# A minibinder interface with a Cryptosporangium anti-sigma factor antagonist

The site on the anti-sigma factor antagonist from Cryptosporangium posed a problem of mixed chemistry. Its leucine, valine and phenylalanine side chains lay among glycines, small polar residues and the positive charges of arginine and lysine. A binder had to cover the nonpolar surface while compensating any polar group that it deprived of water.

Target sequence: MRERQGRAVGARSATRSKPESFGRLRVTVDDREHYALVTVAGEVDVTTGSQLREPLHELVEQRKHRHVVDLREVTFLDSTGLGILVSDHKRLRDRDGSLHVVTVPGIVSRVFRLTGVDRVVPLVDTIEQAEEALGLSPNRP

Starting sequence of the 64-residue minibinder: SKKEELEELKEARIDFFMSESKKEQKKNAKKVEKLLKKFVKSNNDEDSELLMRIFAAMRNVPLQ

Here is the predicted structure of the unmutated complex.
Amino acid sequence: MRERQGRAVGARSATRSKPESFGRLRVTVDDREHYALVTVAGEVDVTTGSQLREPLHELVEQRKHRHVVDLREVTFLDSTGLGILVSDHKRLRDRDGSLHVVTVPGIVSRVFRLTGVDRVVPLVDTIEQAEEALGLSPNRP
Amino acid sequence: SKKEELEELKEARIDFFMSESKKEQKKNAKKVEKLLKKFVKSNNDEDSELLMRIFAAMRNVPLQ
């Protein structure tokens, strides 16, 4: 049942239909207490971009205005992907929310740096750093 | 210098992504293309190749 599991439903198409799930992008949404975690794997370009854009739009419609987008499993991201993230940033800022992007050193972080988009969209190294930026206390451990 | 050219290109690219209309987006895209061509001609390195890949589909970027 995926009631409040909505965090997995919109992005888990790969678990239902192998032929139609040979897409180059997977997106998983985890609705956490204080933010939505969006995990992305594969390539973001004009042919895959809707698979990232649509969940981000849906989260805003559901009044989830704090997004953490984990790009550590993304293998390439072009102007389409950058545009989707900047648009999400703008929508969230208009609603007193925020976007944080998780990367590791590699092609995606270099794409952000070379384009200057890291000046608009905050990059962090870990989900925990995103949580700290959101003002969330460390878990009790 | 490469650093100064890259900075100018970064500013133009931010303007492109922050465009609020199709007309503005087209104008900003032309500026990015002009500056990207200049940057590639002057530097012709791994950064220039990556930037060309990133912006190959720039005209197809939606406003939202």

All structures were computer models, and effects on binding were predicted from them rather than measured. The binder initially met the target mainly through its first and third helices and its C-terminal loop. Each mutant was made from, and compared with, the best design so far, called the current lead. Residues below belong to the binder unless assigned to the target.

## The first and third helices

When p.Met18Leu/p.Asp47Asn was introduced into the starting design, predicted binding declined sharply. Met18 had rested against target Lys90, while Asp47 had formed a salt bridge with target Arg110 and touched target Leu114. The mutant could not be placed reliably on the target. Neutralizing the salt bridge was a plausible cause, although the shorter, branched leucine could also have contributed.

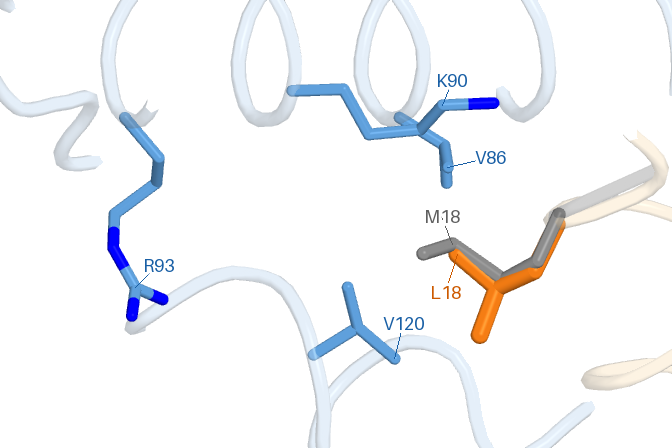
The p.Met18Leu site near target Val86, Lys90, Arg93 and Val120, with the old side chain gray, the new one orange and target residues blue. Dashes in these pictures mark polar contacts in a single prediction; some don't hold up in repeat predictions, and the text doesn't count them.

The predicted outcome of p.Leu51Ile/p.Phe55Tyr was a large loss of binding. Isoleucine preserved the contact with target Leu114, but tyrosine only grazed target Ser79, whereas Phe55 had packed against target Ser79 and Thr115. Phe17 also lost contact with that serine, suggesting that even conservative changes could disturb neighbouring packing.

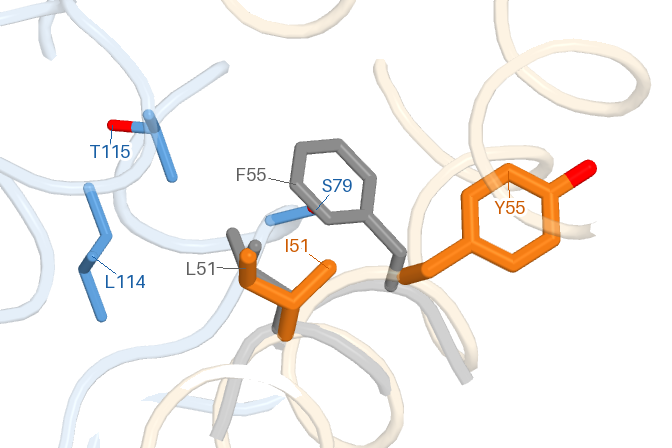
The p.Leu51Ile/p.Phe55Tyr pair beside target Ser79, Leu114 and Thr115.

Taken alone, the p.Glu7Gln/p.Leu50Ala mutant was expected to bind far less tightly than the current lead. Glu7 had paired with target Arg119, and Leu50 had lain among target Phe76, Ile107, Arg110, Val111 and Leu114. No dependable complex emerged, perhaps because glutamine lacked the charge, alanine could not fill the largely nonpolar patch, or both.

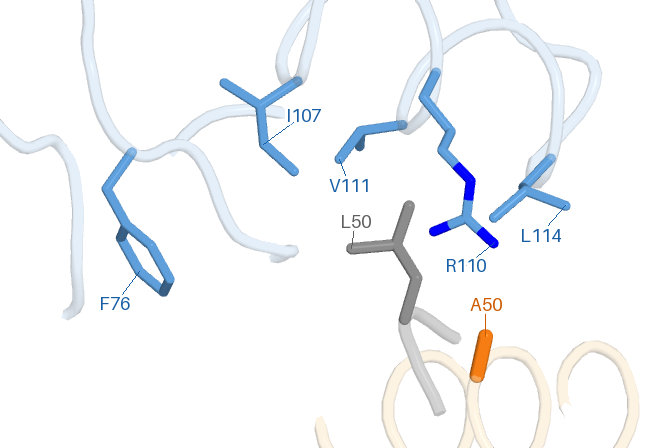
The p.Leu50Ala site among target Phe76, Ile107, Arg110, Val111 and Leu114.

When p.Asp47Tyr/p.Phe55Lys was introduced, modelled binding fell steeply. The mutations removed the carboxylate facing target Arg110 and put a positive charge where a ring had covered target Ser79 and Thr115. Either could have been costly on this basic surface, but the mutant's position was too uncertain to show new contacts.

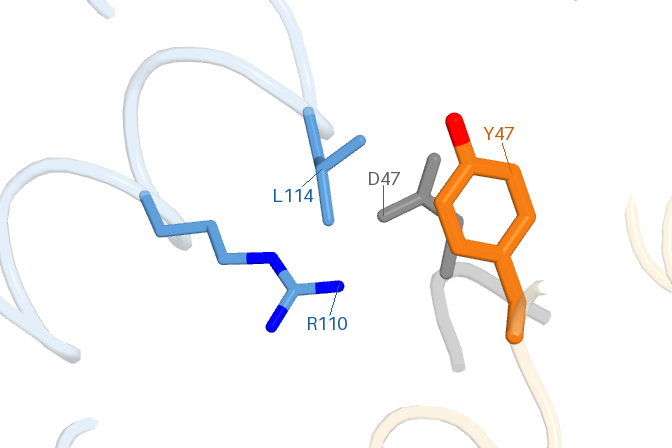
The p.Asp47Tyr mutation laid onto the earlier design's pose, near target Arg110 and Leu114.

## The C-terminal loop and second helix

The outcome of p.Ser42Glu/p.Gln64Asn was a large predicted gain in binding, and this mutant became the current lead. Position 42, in the second helix, had no persistent target contact before or after. Gln64 had made a backbone-mediated hydrogen bond with target Ser87, whereas Asn64 only brushed target Ser87 and Arg91. Ile54 also lost its backbone-to-backbone hydrogen bond with target Ser79. These contacts did not explain the gain, although added negative charge might have suited the basic site.

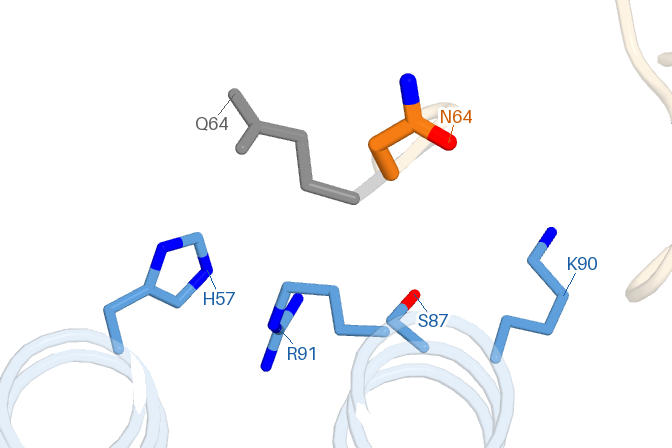
The p.Gln64Asn site near target His57, Ser87, Lys90 and Arg91.

## Around target Arg110 and Arg113

Considered by itself, the p.Lys10Asn/p.Asp47Leu mutant was predicted to bind much more weakly than the current lead. Lys10 had hydrogen-bonded to the backbone of target Arg113 and lain along target Leu114, Thr115 and Gly116, despite the like charge of target Arg119 nearby. Asparagine probably lacked that reach, and leucine could not sustain the salt bridge at position 47. No credible binding orientation was found.

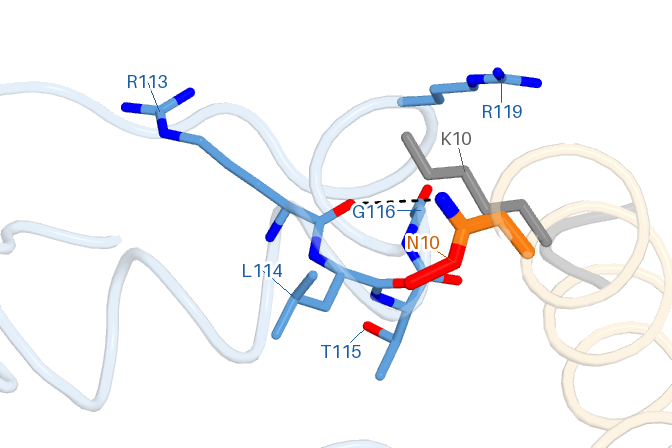
The p.Lys10Asn site beside target Arg113 through Gly116 and Arg119.

When p.Lys10Gly/p.Glu46Tyr was introduced, computed binding again dropped markedly. Glycine removed the side chain that had reached target Arg113 and may have loosened the helix, while tyrosine eliminated a salt bridge between Glu46 and target Arg110. The resulting complex was too poorly defined to interpret.

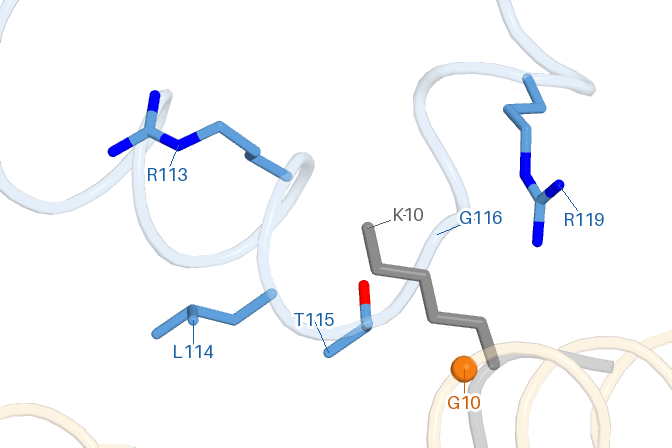
The p.Lys10Gly site facing target Arg113 through Gly116 and Arg119.

## Packing near target Ser79 and Leu114

The outcome of p.Glu46Ser/p.Ile54Ala was a large loss of predicted binding. Ser46 scarcely reached target Arg110, the former salt-bridge partner. Ala54 regained the backbone-to-backbone bond with target Ser79 but lacked isoleucine's packing against target Asp78, Ser79, Val111 and Thr115. Leu50, Ala57 and Asn60 also lost contacts, so the recovered bond apparently could not offset the combined losses.

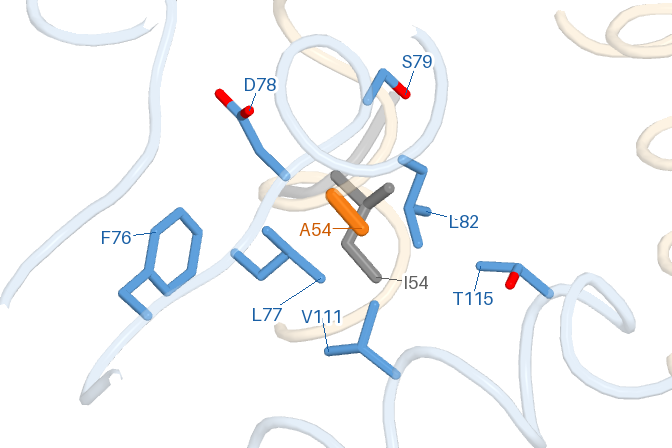
The p.Ile54Ala site among target Phe76, Asp78, Ser79, Val111 and Thr115.

Taken alone, the p.Phe17His/p.Leu51Asp mutant was expected to bind far less tightly than the current lead. Phe17 had covered target Ser79, Leu82, Gly83, Val86 and Val117, and Leu51 had met target Leu114. Both replacements brought polar groups to largely nonpolar surfaces, which could explain why the mutant adopted no convincing placement.

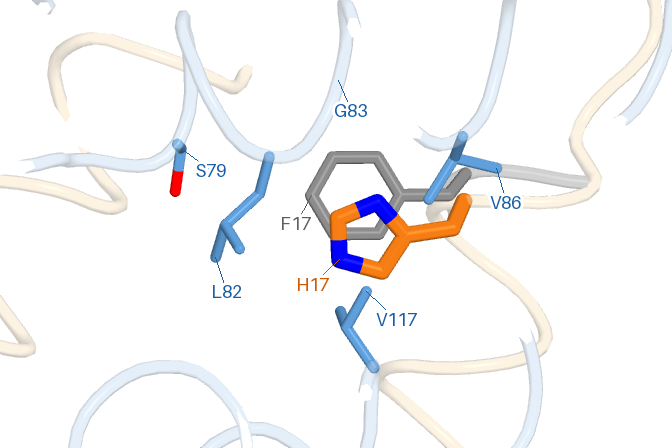
The p.Phe17His mutation laid onto the earlier design's pose, near target Leu82, Gly83, Val86 and Val117.

When p.Lys10His/p.Phe55Leu was introduced, predicted binding declined steeply. Histidine may have been unable to follow lysine's path to the backbone of target Arg113. Phe55 only skimmed target Ser79 in the current lead, but its replacement could not be discounted, and the new contacts remained unresolved.

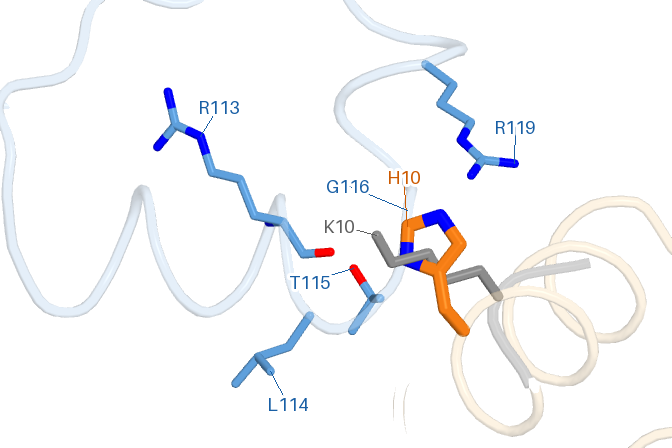
The p.Lys10His site alongside target Arg113 through Gly116 and Arg119.

The computed outcome of p.Asp47Leu/p.Met58Tyr was a large loss of binding. Leu47 still touched target Leu114 but offered target Arg110 no salt bridge, and Tyr58 retained little of methionine's contact with target Ser79. Arg13 and Ile54 gained hydrogen bonds to the target backbone, while Leu6, Lys10 and Leu50 lost packing contacts, suggesting a disturbance across both contact helices.

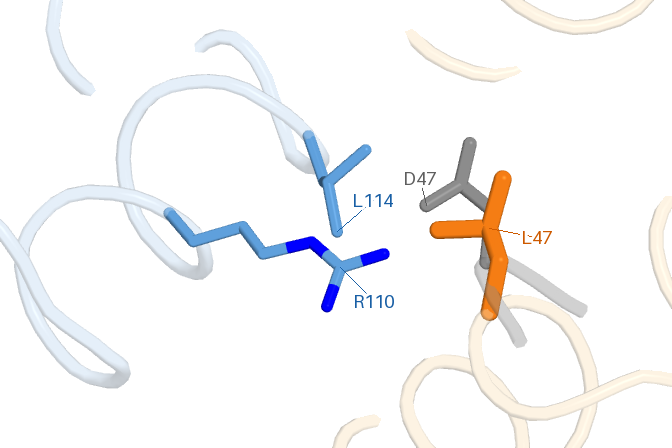
The p.Asp47Leu site next to target Arg110 and Leu114.

Judged by itself, the p.Ile54Val/p.Met58Ile mutant was predicted to bind more tightly than the current lead, which it replaced. Val54 kept contact with target Asp78, Ser79 and Val111, exchanged target Thr115 for target Phe76, and restored the backbone-to-backbone bond with target Ser79. Ile58 touched that serine more lightly than methionine had, and Ala57 lost contact with target Asp78. Arg13 gained hydrogen bonds to the backbone of target Leu114 and Thr115, as did the Ser19 backbone to target Lys90. Valine may have allowed a close backbone approach while keeping packing that alanine lacked, although its effect was not isolated.

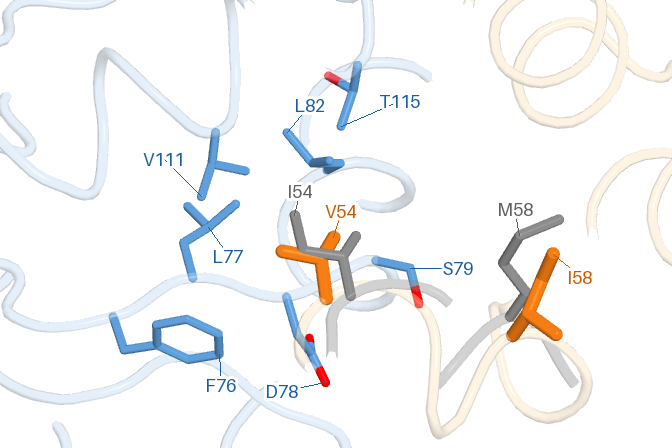
The p.Ile54Val/p.Met58Ile pair near target Phe76, Asp78, Ser79, Val111 and Thr115.

When p.Phe17Asn/p.Val54Lys was introduced into this new lead, modelled binding fell sharply. Asparagine could hardly replace the ring spanning target Leu82, Gly83 and Val86, and lysine brought length and charge to valine's close fit by target Ser79 and Val111. No reliable arrangement was obtained, consistent with a need for nonpolar side chains at one or both positions.

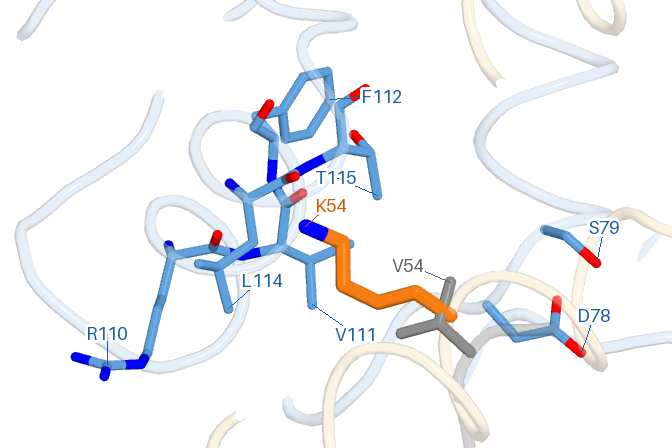
The p.Val54Lys mutation laid onto the earlier design's pose, among target Asp78, Ser79, Val111 and Thr115.

The predicted outcome of p.Leu51Ile/p.Pro62Ala was a pronounced loss of binding. Leucine's packing on target Leu114 gave way to glancing contacts with target Leu114 and Thr115, and Ala62 lost proline's light touch on target Arg53, Thr80, Ile84 and Ser87. The binder shifted, and Lys10 and Arg13 lost hydrogen bonds to the target backbone. Altered branching in the helix or a more flexible loop could have been responsible.

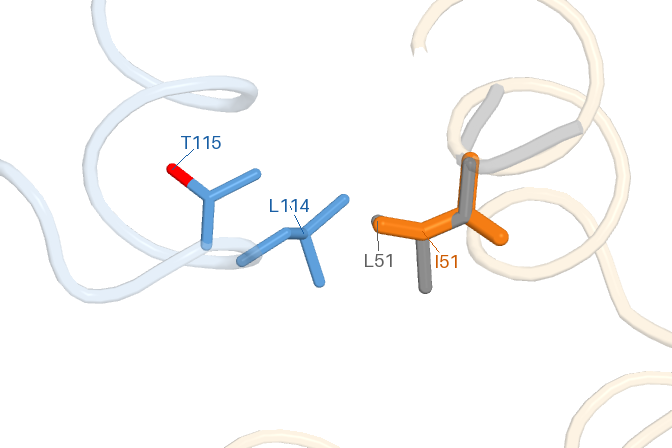
The p.Leu51Ile site against target Leu114 and Thr115.

Taken alone, the p.Leu6His/p.Phe55Leu mutant was expected to bind much less tightly than the current lead. His6 did not maintain leucine's contact with target Leu114, and Leu55 merely grazed target Ser79, where phenylalanine had covered both it and target Thr115. New contacts from Lys10, Met18 and Ile58 apparently did not compensate, as Lys10 also left target Leu114 and Thr115 and Val54 lost its packing on target Ser79.

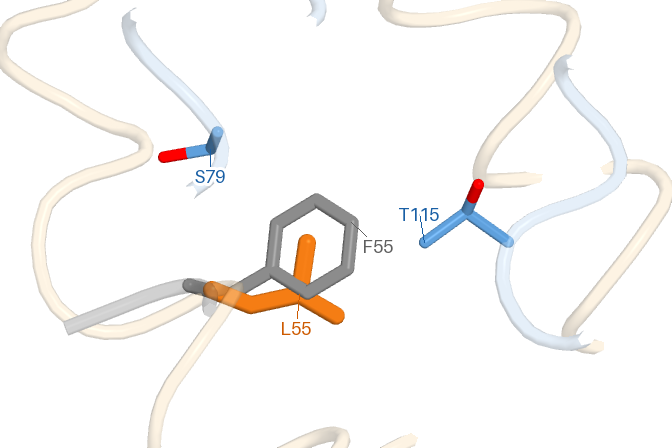
The p.Phe55Leu site near target Ser79 and Thr115.

When p.Phe55Leu/p.Ile58Met was introduced, predicted binding declined greatly. The restored methionine, like isoleucine, only brushed target Ser79. Leu55 again failed to reproduce the ring's contacts, and Val54 again lost its packing on that serine. The recurrence pointed to the missing phenylalanine, though it was never replaced alone.

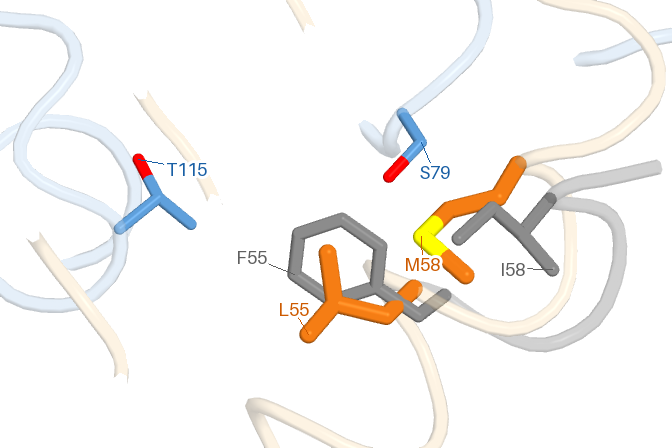
The p.Phe55Leu/p.Ile58Met pair beside target Ser79 and Thr115.

The modelled outcome of p.Phe55Tyr/p.Ile58Leu was a large loss of binding. Tyr55 held on to target Thr115 but not target Ser79, and position 58 remained marginal. Arg13 exchanged its bonds to the backbone of target Leu114 and Thr115 for one to target Ser79, while Ser19 lost its bond to target Lys90. The added hydroxyl may have disrupted the local fit.

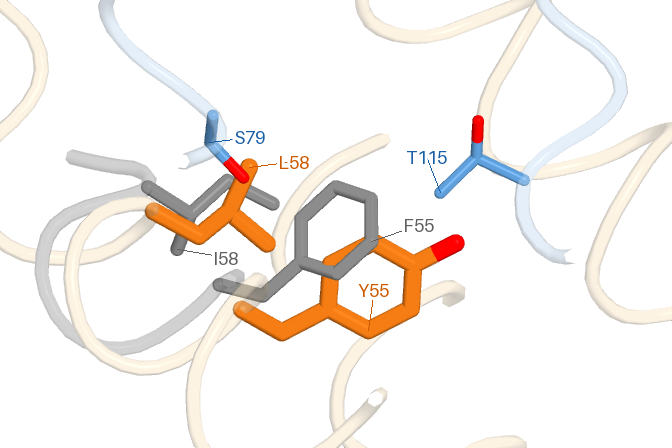
The p.Phe55Tyr/p.Ile58Leu pair facing target Ser79 and Thr115.

## The first helix at target Thr115 and Gly116

Considered alone, the p.Ile14Thr/p.Arg53Trp mutant was predicted to bind far more weakly than the current lead. Ile14 had packed against target Gly116 and Arg119, whereas the smaller, polar threonine only skimmed target Gly116 and Val120. Despite its bulk, tryptophan kept little of the contact between binder Arg53 and target Phe76. Looser packing at either position could have accounted for the loss.

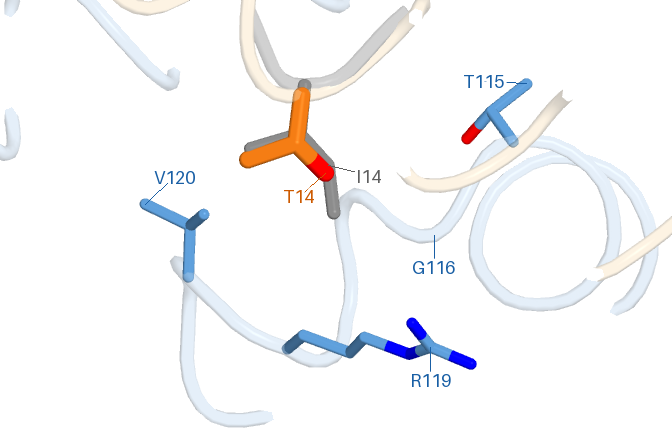
The p.Ile14Thr site near target Thr115, Gly116, Arg119 and Val120.

When p.Arg13Met/p.Ser21Thr was introduced, predicted binding improved, and both mutations were retained. Met13 preserved the packing against target Thr115 while giving up arginine's hydrogen bonds to the target backbone. Position 21 made no lasting target contact in either form. An uncharged chain may have been easier to bury near a basic surface, but an indirect contribution from threonine could not be excluded.

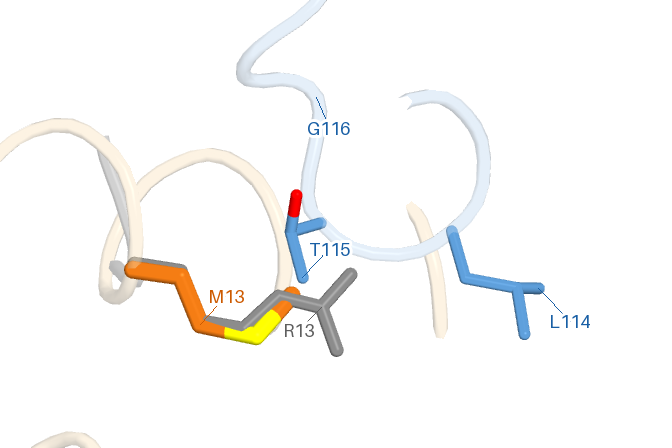
The p.Arg13Met site beside target Leu114, Thr115 and Gly116.

## The interface as a whole

This last mutant was the best design overall and was predicted to bind far better than the starting design, with a confidently modelled interface. It carried p.Arg13Met/p.Ser21Thr/p.Ser42Glu/p.Ile54Val/p.Met58Ile/p.Gln64Asn.

Final sequence: SKKEELEELKEAMIDFFMSETKKEQKKNAKKVEKLLKKFVKENNDEDSELLMRVFAAIRNVPLN

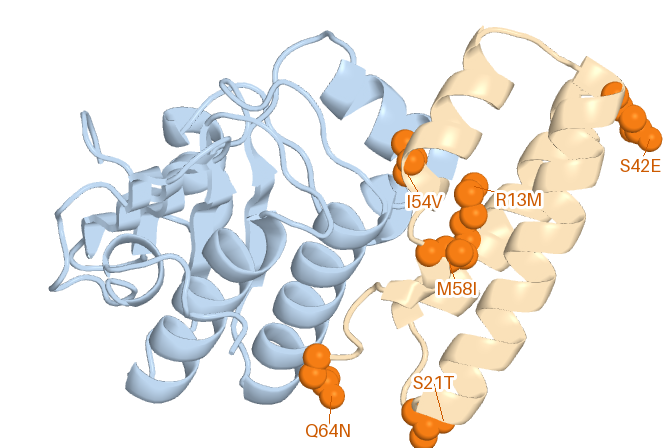
The whole final complex, with the target pale blue, the binder pale orange and side chains that differ from the start as orange spheres.

Because mutations came in pairs, the preferences of individual positions remained inferences. The predictions favored a nonpolar core, with Phe17 over target Leu82, Gly83 and Val86, Leu50 and Leu51 around target Leu114, Ile14 at target Gly116, and Phe55 across target Ser79 and Thr115. They also favored a compact, branched residue at position 54, its backbone bonded to target Ser79, and accommodated uncharged methionine at position 13.

Around that core, the favored designs kept the long Lys10 reaching the backbone of target Arg113, and acidic residues at positions 7 and 47 facing target Arg119 and Arg110, respectively. The changes to avoid, according to the predictions, were polar or charged substitutions in the core, truncation of positions 50 or 54 to alanine, removal of the acidic partners, and even the seemingly mild exchanges to isoleucine at position 51 or to leucine or tyrosine at position 55.